Minibinder designs against the ribosome association toxin RatA from Spirochaetota

Target sequence: MGFRKPALYLLLWLALSAAVWAQAQPTDPDGDFVFHYGRVAGAVLEDLLRRGEMLAAVNDLLVDAASGERRLAGYAEFHAVYDVPATTFLAVVLDFGHYADFMPWIAQSRLVNGLDDPYYQTTYYAGINFFGLKLGYGTIGESRLDYLENGSVGLRSRLVESLDNNLYEHYVSWYVEPVLVAGRSMTYVRYFNRPGIRNPGPGMLTLARLFANGNTRGQVDSMAREASRRQRNAAID

Starting binder: MARIDSMDERNETLDGERFLVVDVSISSDGSEMSLVLIRFEDSDTVYIALKSDNGDLFLLSMVQASDLSEESILDVVSR

Predicted complex (target, then binder):
């Protein structure tokens, strides 16, 4: 039985640029979240409709000064335009209990309690379900929904508990903005993902760097693919 | 029917890690796709990834080298 599954760290993978930090953001007085909202300055929506863009992909090994613990720190940021309504895209993003149905590398997902808008608590098992084995990391996370200007919505998320103690932090944010492209109502999405991994095994940095771009794009595209599927199914009815 | 058209291997080094890369071309009903298999030196794990037009890799699966076959590769892409 394997004791490490390096591929599972790719689902938690990230890298980041801070250029957009200057945009207005909701108040976070306790500093519990890291999140990136707002349309990136200079974004060309028609280009992003053709192909989404990686804004950042950084992965580095570091040693925590206080504990001496070896860590893999990284983050990824991506934005794109999808030909679906923003309300449809947002509904998929908020469908926490069904992520395992359409998101790559998520084997289980659940809404942990009955908290609703704007506060959610979720649990995920990020991993591979291969030959009946579920290999990966279990996490409990906390998310908050932010209603922003012009119908835009942000979802900020943080790690509450790493069930197997493999993560020291994890931050995710989604920014979902209704936009008009060629006369059609579409969605601009900005995705940010910052996992922190304890005691990375051999080769884990290399895997993170090899797959950061592709897996980040694949995760966001999977959200959009599900939104498109739901839109098509509703139109048939 | 999906089939493997070619498999070309090379050795690579990145971040001090040595690994084998196998480029796999697959065709199915007039469509083509590119896969990359990656195996680190002294490891039995093979990473199977989809390669996009710009070279980005999206990890699809992990298998043990002893379980790797043409059939298992084609099964991964049928999902």

All structures and outcomes here were predicted by computation and assessed at the interface, not measured.

The E17Q and F19M variant's predicted binding paralleled that of the starting binder, which remained the parent. On the binder's second strand, Gln17 kept the glutamate's contact with target Gly203 but lost Thr206, and Met19 only grazed target Leu210, where the phenylalanine had rested. Thinning these contacts together apparently cost little.

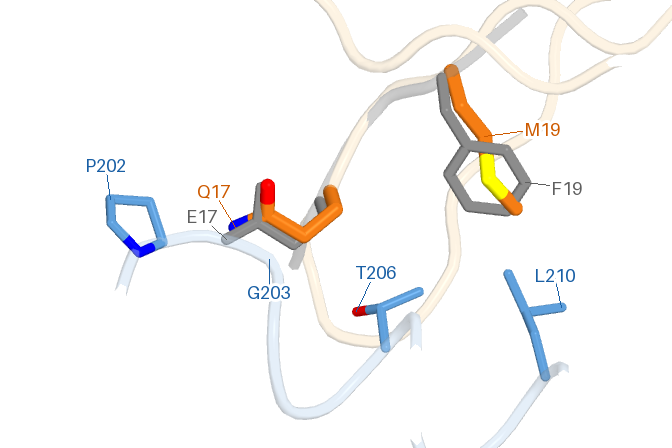
E17Q and F19M near target Gly203, Thr206 and Leu210, with old side chains gray, new ones orange and target residues blue. Dashes in these pictures mark polar contacts in a single prediction; the discussion ignores those that don't recur across predictions.

With D56E and S72T, predicted affinity increased, and this design became the parent. On the fifth strand, Asp56 had hydrogen-bonded to target Asn213. The longer Glu56 still lay against Asn213 but traded that bond for a salt bridge to Arg217, while binder Val63 gained contact with target Phe130. Position 72, in the binder's helix, made no lasting target contact in either form, so the salt bridge was the likelier cause, though it was not tested alone.

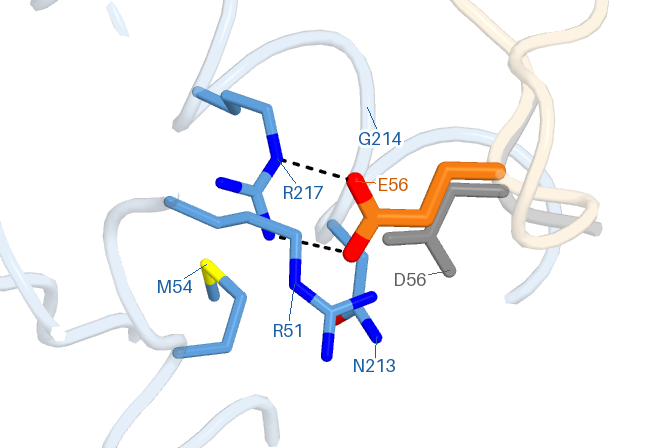
D56E with target Asn213, Gly214 and Arg217.

The next design carried L14E and N54Y, and was a looser predicted binder than the parent. Leu14, on the first strand, had lain against target Thr206 and Leu210 and made a backbone hydrogen bond to Thr206. Glu14 instead formed a salt bridge with target Arg209, the pose shifted, and binder Asp15 lost its hydrogen bond to Thr206. In a loop, Tyr54 leaned on target Arg51, which the asparagine had only brushed. The new contacts seemingly could not replace the leucine's fit against the target helix.

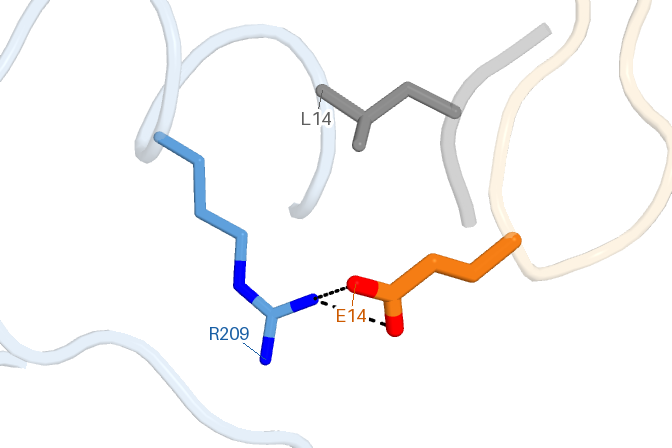
L14E with target Arg209, the old binder laid onto the new pose.

Within the binder, S52N and F58Q increased predicted affinity, and both were carried forward. Phe58, on the fifth strand, had spread across target Pro104, Gly214, Asn215 and Gly218, whereas Gln58 touched only Gly214. On the fourth strand, Asn52 came just within reach of target Arg217, where serine had made no stable contact. Binder Ile38 and Tyr47 gained contact with target Phe211, and Asn54 with Arg51, although Val63 left Phe130. Losing the bulky ring may have let the sheet settle against Phe211, but neither change was isolated.

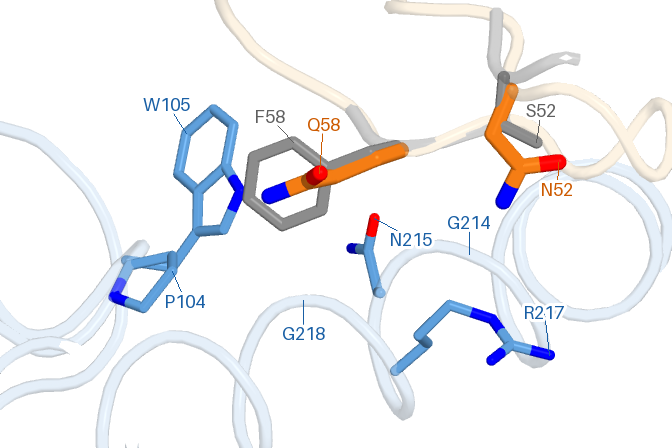
F58Q and S52N with target Pro104, Gly214, Asn215, Arg217 and Gly218.

As a result of N54Y and S61A, predicted affinity was neither gained nor lost to any clear degree, and the parent stayed. Tyr54 gave up the asparagine's hydrogen bond to target Arg51 and lay against both Arg51 and Arg217, possibly an even trade. Position 61, on the fifth strand, only skimmed target Trp105 as either serine or alanine.

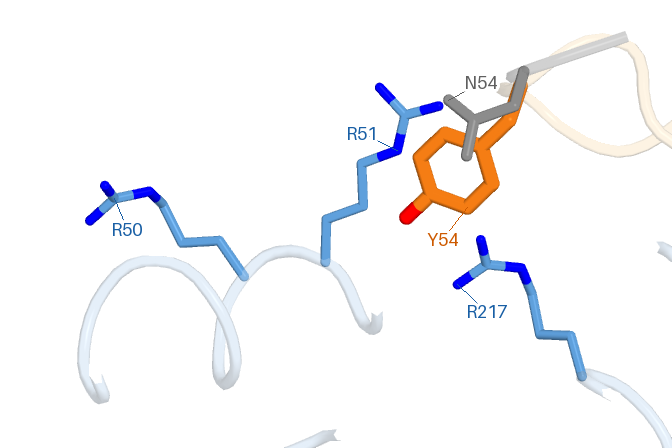
N54Y with target Arg50, Arg51 and Arg217, the old binder laid onto the new pose.

The D53E and L60V form was predicted to grip the target about as tightly as the parent, and was not kept. Before and after, loop position 53 had only a glancing contact with target Arg51, as did strand position 60 with Trp105. Binder Met62 lost contact with Trp105, at no evident cost. Both changes preserved the chemistry of peripheral side chains, which probably explained the tolerance.

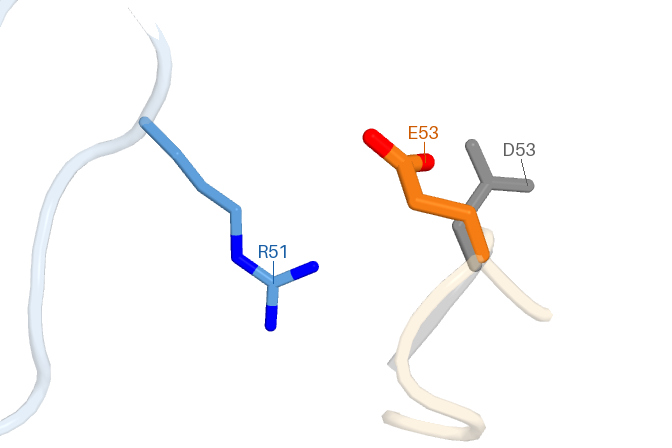
D53E with target Arg51.

The D15E and E56Q variant's predicted binding fell far below the parent's. Asp15, in a loop, had touched target Leu205, hydrogen-bonded to Thr206 and formed a salt bridge with Arg209; the longer Glu15 held only Arg209. Gln56 had glutamate's reach without its charge, so the salt bridge to target Arg217 became a hydrogen bond. Binder Met62 also left Trp105. Weakening polar anchors at both ends of the same target helix plausibly accounted for the large drop.

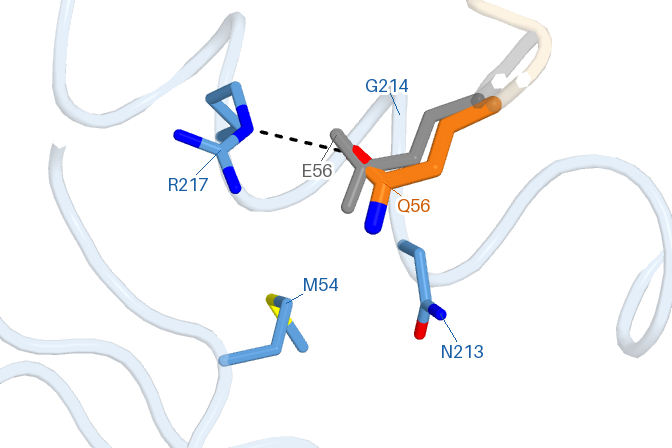
E56Q with target Asn213, Gly214 and Arg217.

When D15E was paired with Y47F, predicted affinity decreased. Glu15 again kept the salt bridge to target Arg209 while losing Leu205 and Thr206. On the fourth strand, Phe47 preserved the tyrosine's contacts with target Leu207 and Phe211 and added Leu10. However, binder Phe19 left target Leu210, and Leu59 lost its backbone hydrogen bond to Trp105. The repeated losses at position 15 suggested that the shorter aspartate fitted better, without clearing Y47F of a share in the result.

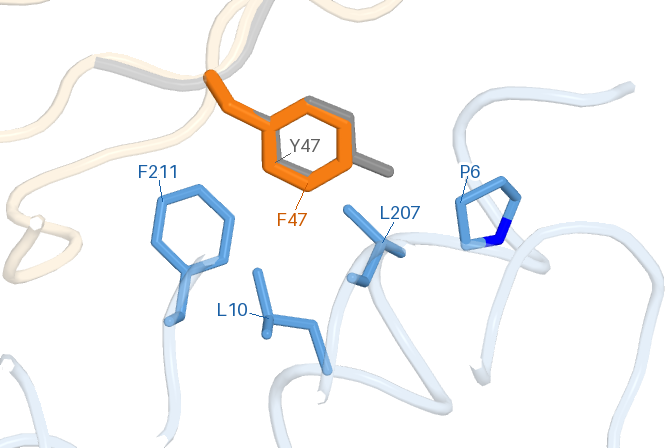
Y47F with target Leu10, Leu207 and Phe211, the old binder laid onto the new pose.

The design with L60F and M62E was a far looser predicted binder than the parent. On the fifth strand, Phe60 had no more than the leucine's faint contact with target Trp105. Met62 had rested on that tryptophan, but Glu62 merely brushed target Pro6 and Ala7, and binder Tyr47 lost Phe211. Since the Met62 contact had been lost harmlessly before, the likelier problem was a charge in nonpolar surroundings, or the added bulk at position 60.

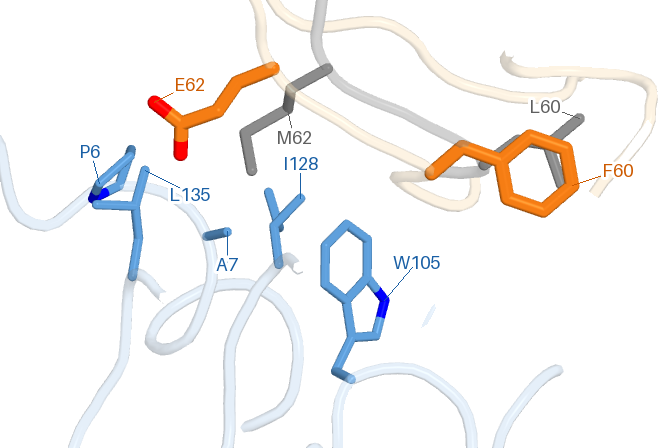
M62E and L60F with target Pro6, Ala7, Trp105 and Ile128.

Together, Y47R and E56K sharply decreased predicted affinity, and the binder could not be placed reliably on the target. With no trustworthy new contacts, only the old ones offered an explanation. Arginine put a charge where Tyr47 had covered the hydrophobic target residues Leu207 and Phe211, and lysine reversed the charge that had paired with target Arg217. Either could have been enough.

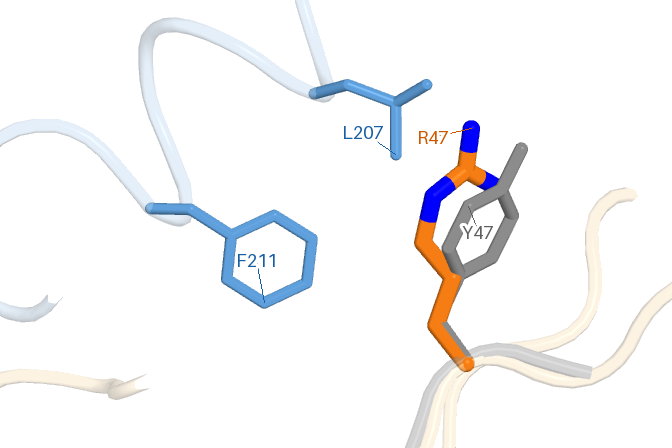
Y47R with target Leu207 and Phe211, the variant laid onto the earlier design's pose.

As a result of L14V and D67E, predicted affinity was lost. The shorter Val14 hardly reached target Thr206, lacking both the leucine's backbone hydrogen bond there and its contact with Leu210. Neighboring binder Asp15 lost Leu205 and its hydrogen bond to Thr206. Loop position 67 gave up only a marginal contact with target Phe131, which made the valine the stronger suspect.

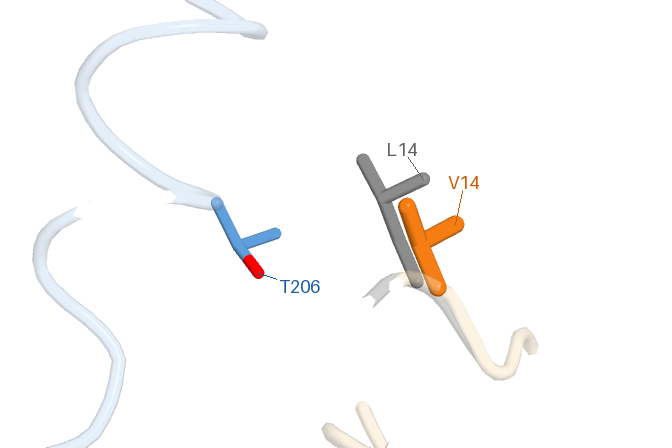
L14V with target Thr206, the old binder laid onto the new pose.

The F40Y and L59R form was predicted to grip far less tightly, and its position on the target was uncertain. Phe40, on the third strand, had lain against target Thr206 and Leu207. Leu59, on the fifth, had nestled against target Trp105 and Phe211 while its backbone hydrogen-bonded to Trp105 and Asn215. A long, charged arginine probably disrupted that snug site, although the hydroxyl added at position 40 may have contributed.

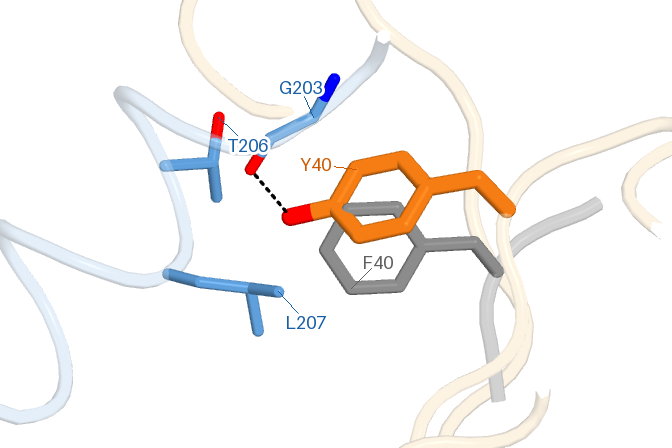
F40Y with target Gly203, Thr206 and Leu207.

The E17Y and Y47E variant greatly underperformed the parent in predicted binding. Tyr17 kept the glutamate's hydrogen bond to the backbone of target Gly203 and exchanged Thr206 for Pro202. Glu47 still contacted target Leu207 and Phe211, but with a carboxylate, which is costly to bury, in place of a ring. Binder Leu14 and Asp15 also lost some of their hold on the target helix. As with Y47R, the result suggested that this patch disfavored charge.

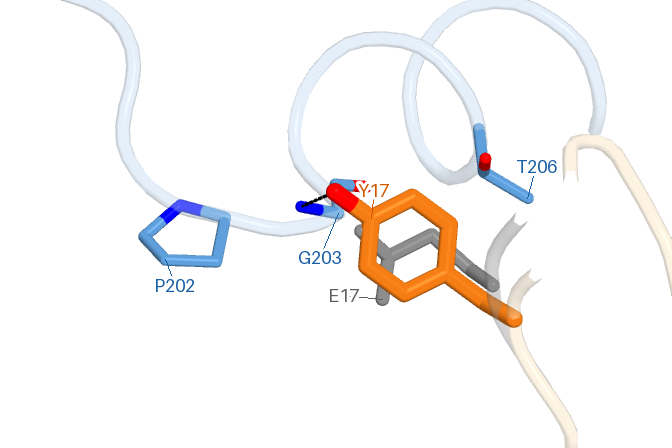
E17Y with target Pro202, Gly203 and Thr206.

With L14I and S61G, predicted affinity decreased. Ile14 touched target Thr206 but lost Leu210 and the backbone hydrogen bond, and binder Asp15 again lost its own bond to Thr206. Gly61 gave up a faint contact with target Trp105 and may have made its strand more flexible. Taken with the glutamate and valine designs, this suggested that leucine's shape mattered at position 14, beyond its hydrophobicity.

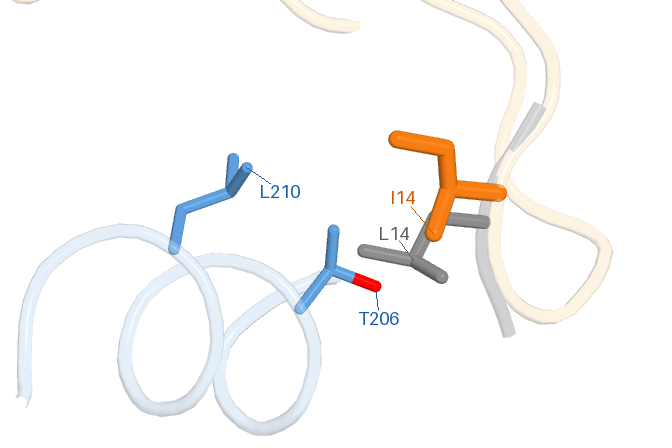
L14I with target Thr206 and Leu210.

Combining E17L and F19Q gave a looser predicted binder than the parent. Leu17 could not make the glutamate's hydrogen bond to the backbone of target Gly203, and only skirted Gly203 and Thr206. Polar Gln19 made no lasting contact, whereas Phe19 had covered target Thr206 and Leu210. Binder Leu14 and Asp15 lost contacts too. The earlier glutamine and methionine at these positions had probably been tolerated because they kept 17 polar and 19 nonpolar.

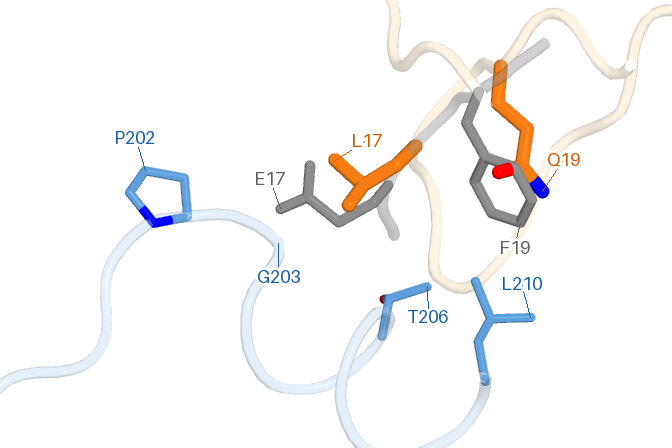
E17L and F19Q with target Gly203, Thr206 and Leu210.

The F19L and N54Y changes increased predicted affinity, and both were kept. Leu19 touched target Thr206 and Leu210 more lightly than phenylalanine had, while binder Ile38 gained contact with Leu210. Tyr54 again replaced a hydrogen bond to target Arg51 with contacts to Arg51 and Arg217, whose flat charged groups suit an aromatic ring. Binder Leu14 and Glu17 made less contact with Thr206. Since N54Y had brought no gain alongside S61A, the benefit may have depended on the pairing; the contacts did not settle this.

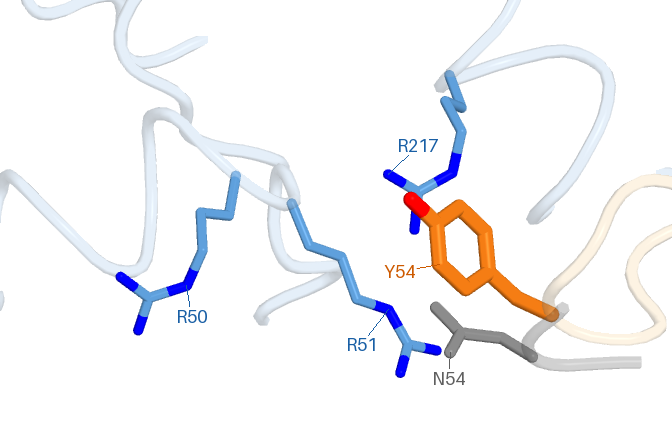
N54Y with target Arg50, Arg51 and Arg217.

This last design was the best overall, carrying F19L, S52N, N54Y, D56E, F58Q and S72T. It was predicted to bind far better than the starting binder, with a confidently modelled interface.

Final binder: MARIDSMDERNETLDGERLLVVDVSISSDGSEMSLVLIRFEDSDTVYIALKNDYGELQLLSMVQASDLSEETILDVVSR

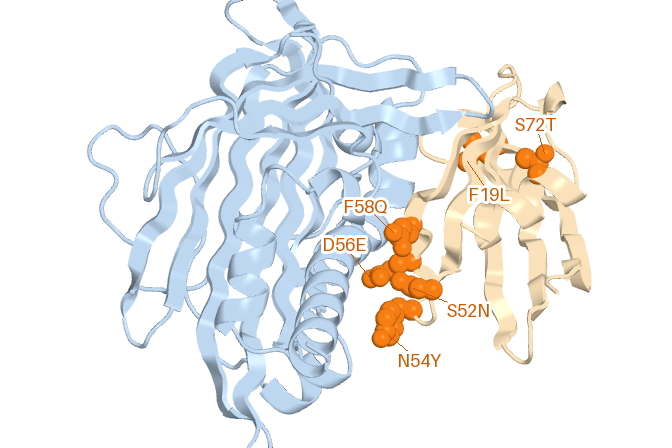
The final complex, with the target pale blue, the binder pale orange and side chains that differ from the start as orange spheres.

Overall, the predictions favored a hydrophobic sheet face against target Leu207, Leu210, Phe211 and Trp105, supplied by binder Ile38, Phe40, Tyr47, Ala49, Leu57, Leu59 and Met62. Leu59 also anchored the binder through backbone hydrogen bonds to target Trp105 and Asn215. On either side, they favored acids of the appropriate length: binder Asp15 for target Thr206 and Arg209, and Glu56 for target Arg217. The preferred supporting residues on the binder were leucine at 14, a polar side chain at 17, a nonpolar one at 19, glutamine at 58 and, in combination with Leu19, tyrosine at 54.

The predictions argued against placing charges at binder positions 47, 59 or 62, removing or reversing the charge at 56, lengthening Asp15, and replacing Leu14, even with valine or isoleucine. Because every design changed two residues at once, these preferences remained inferences, firmest where different pairings agreed.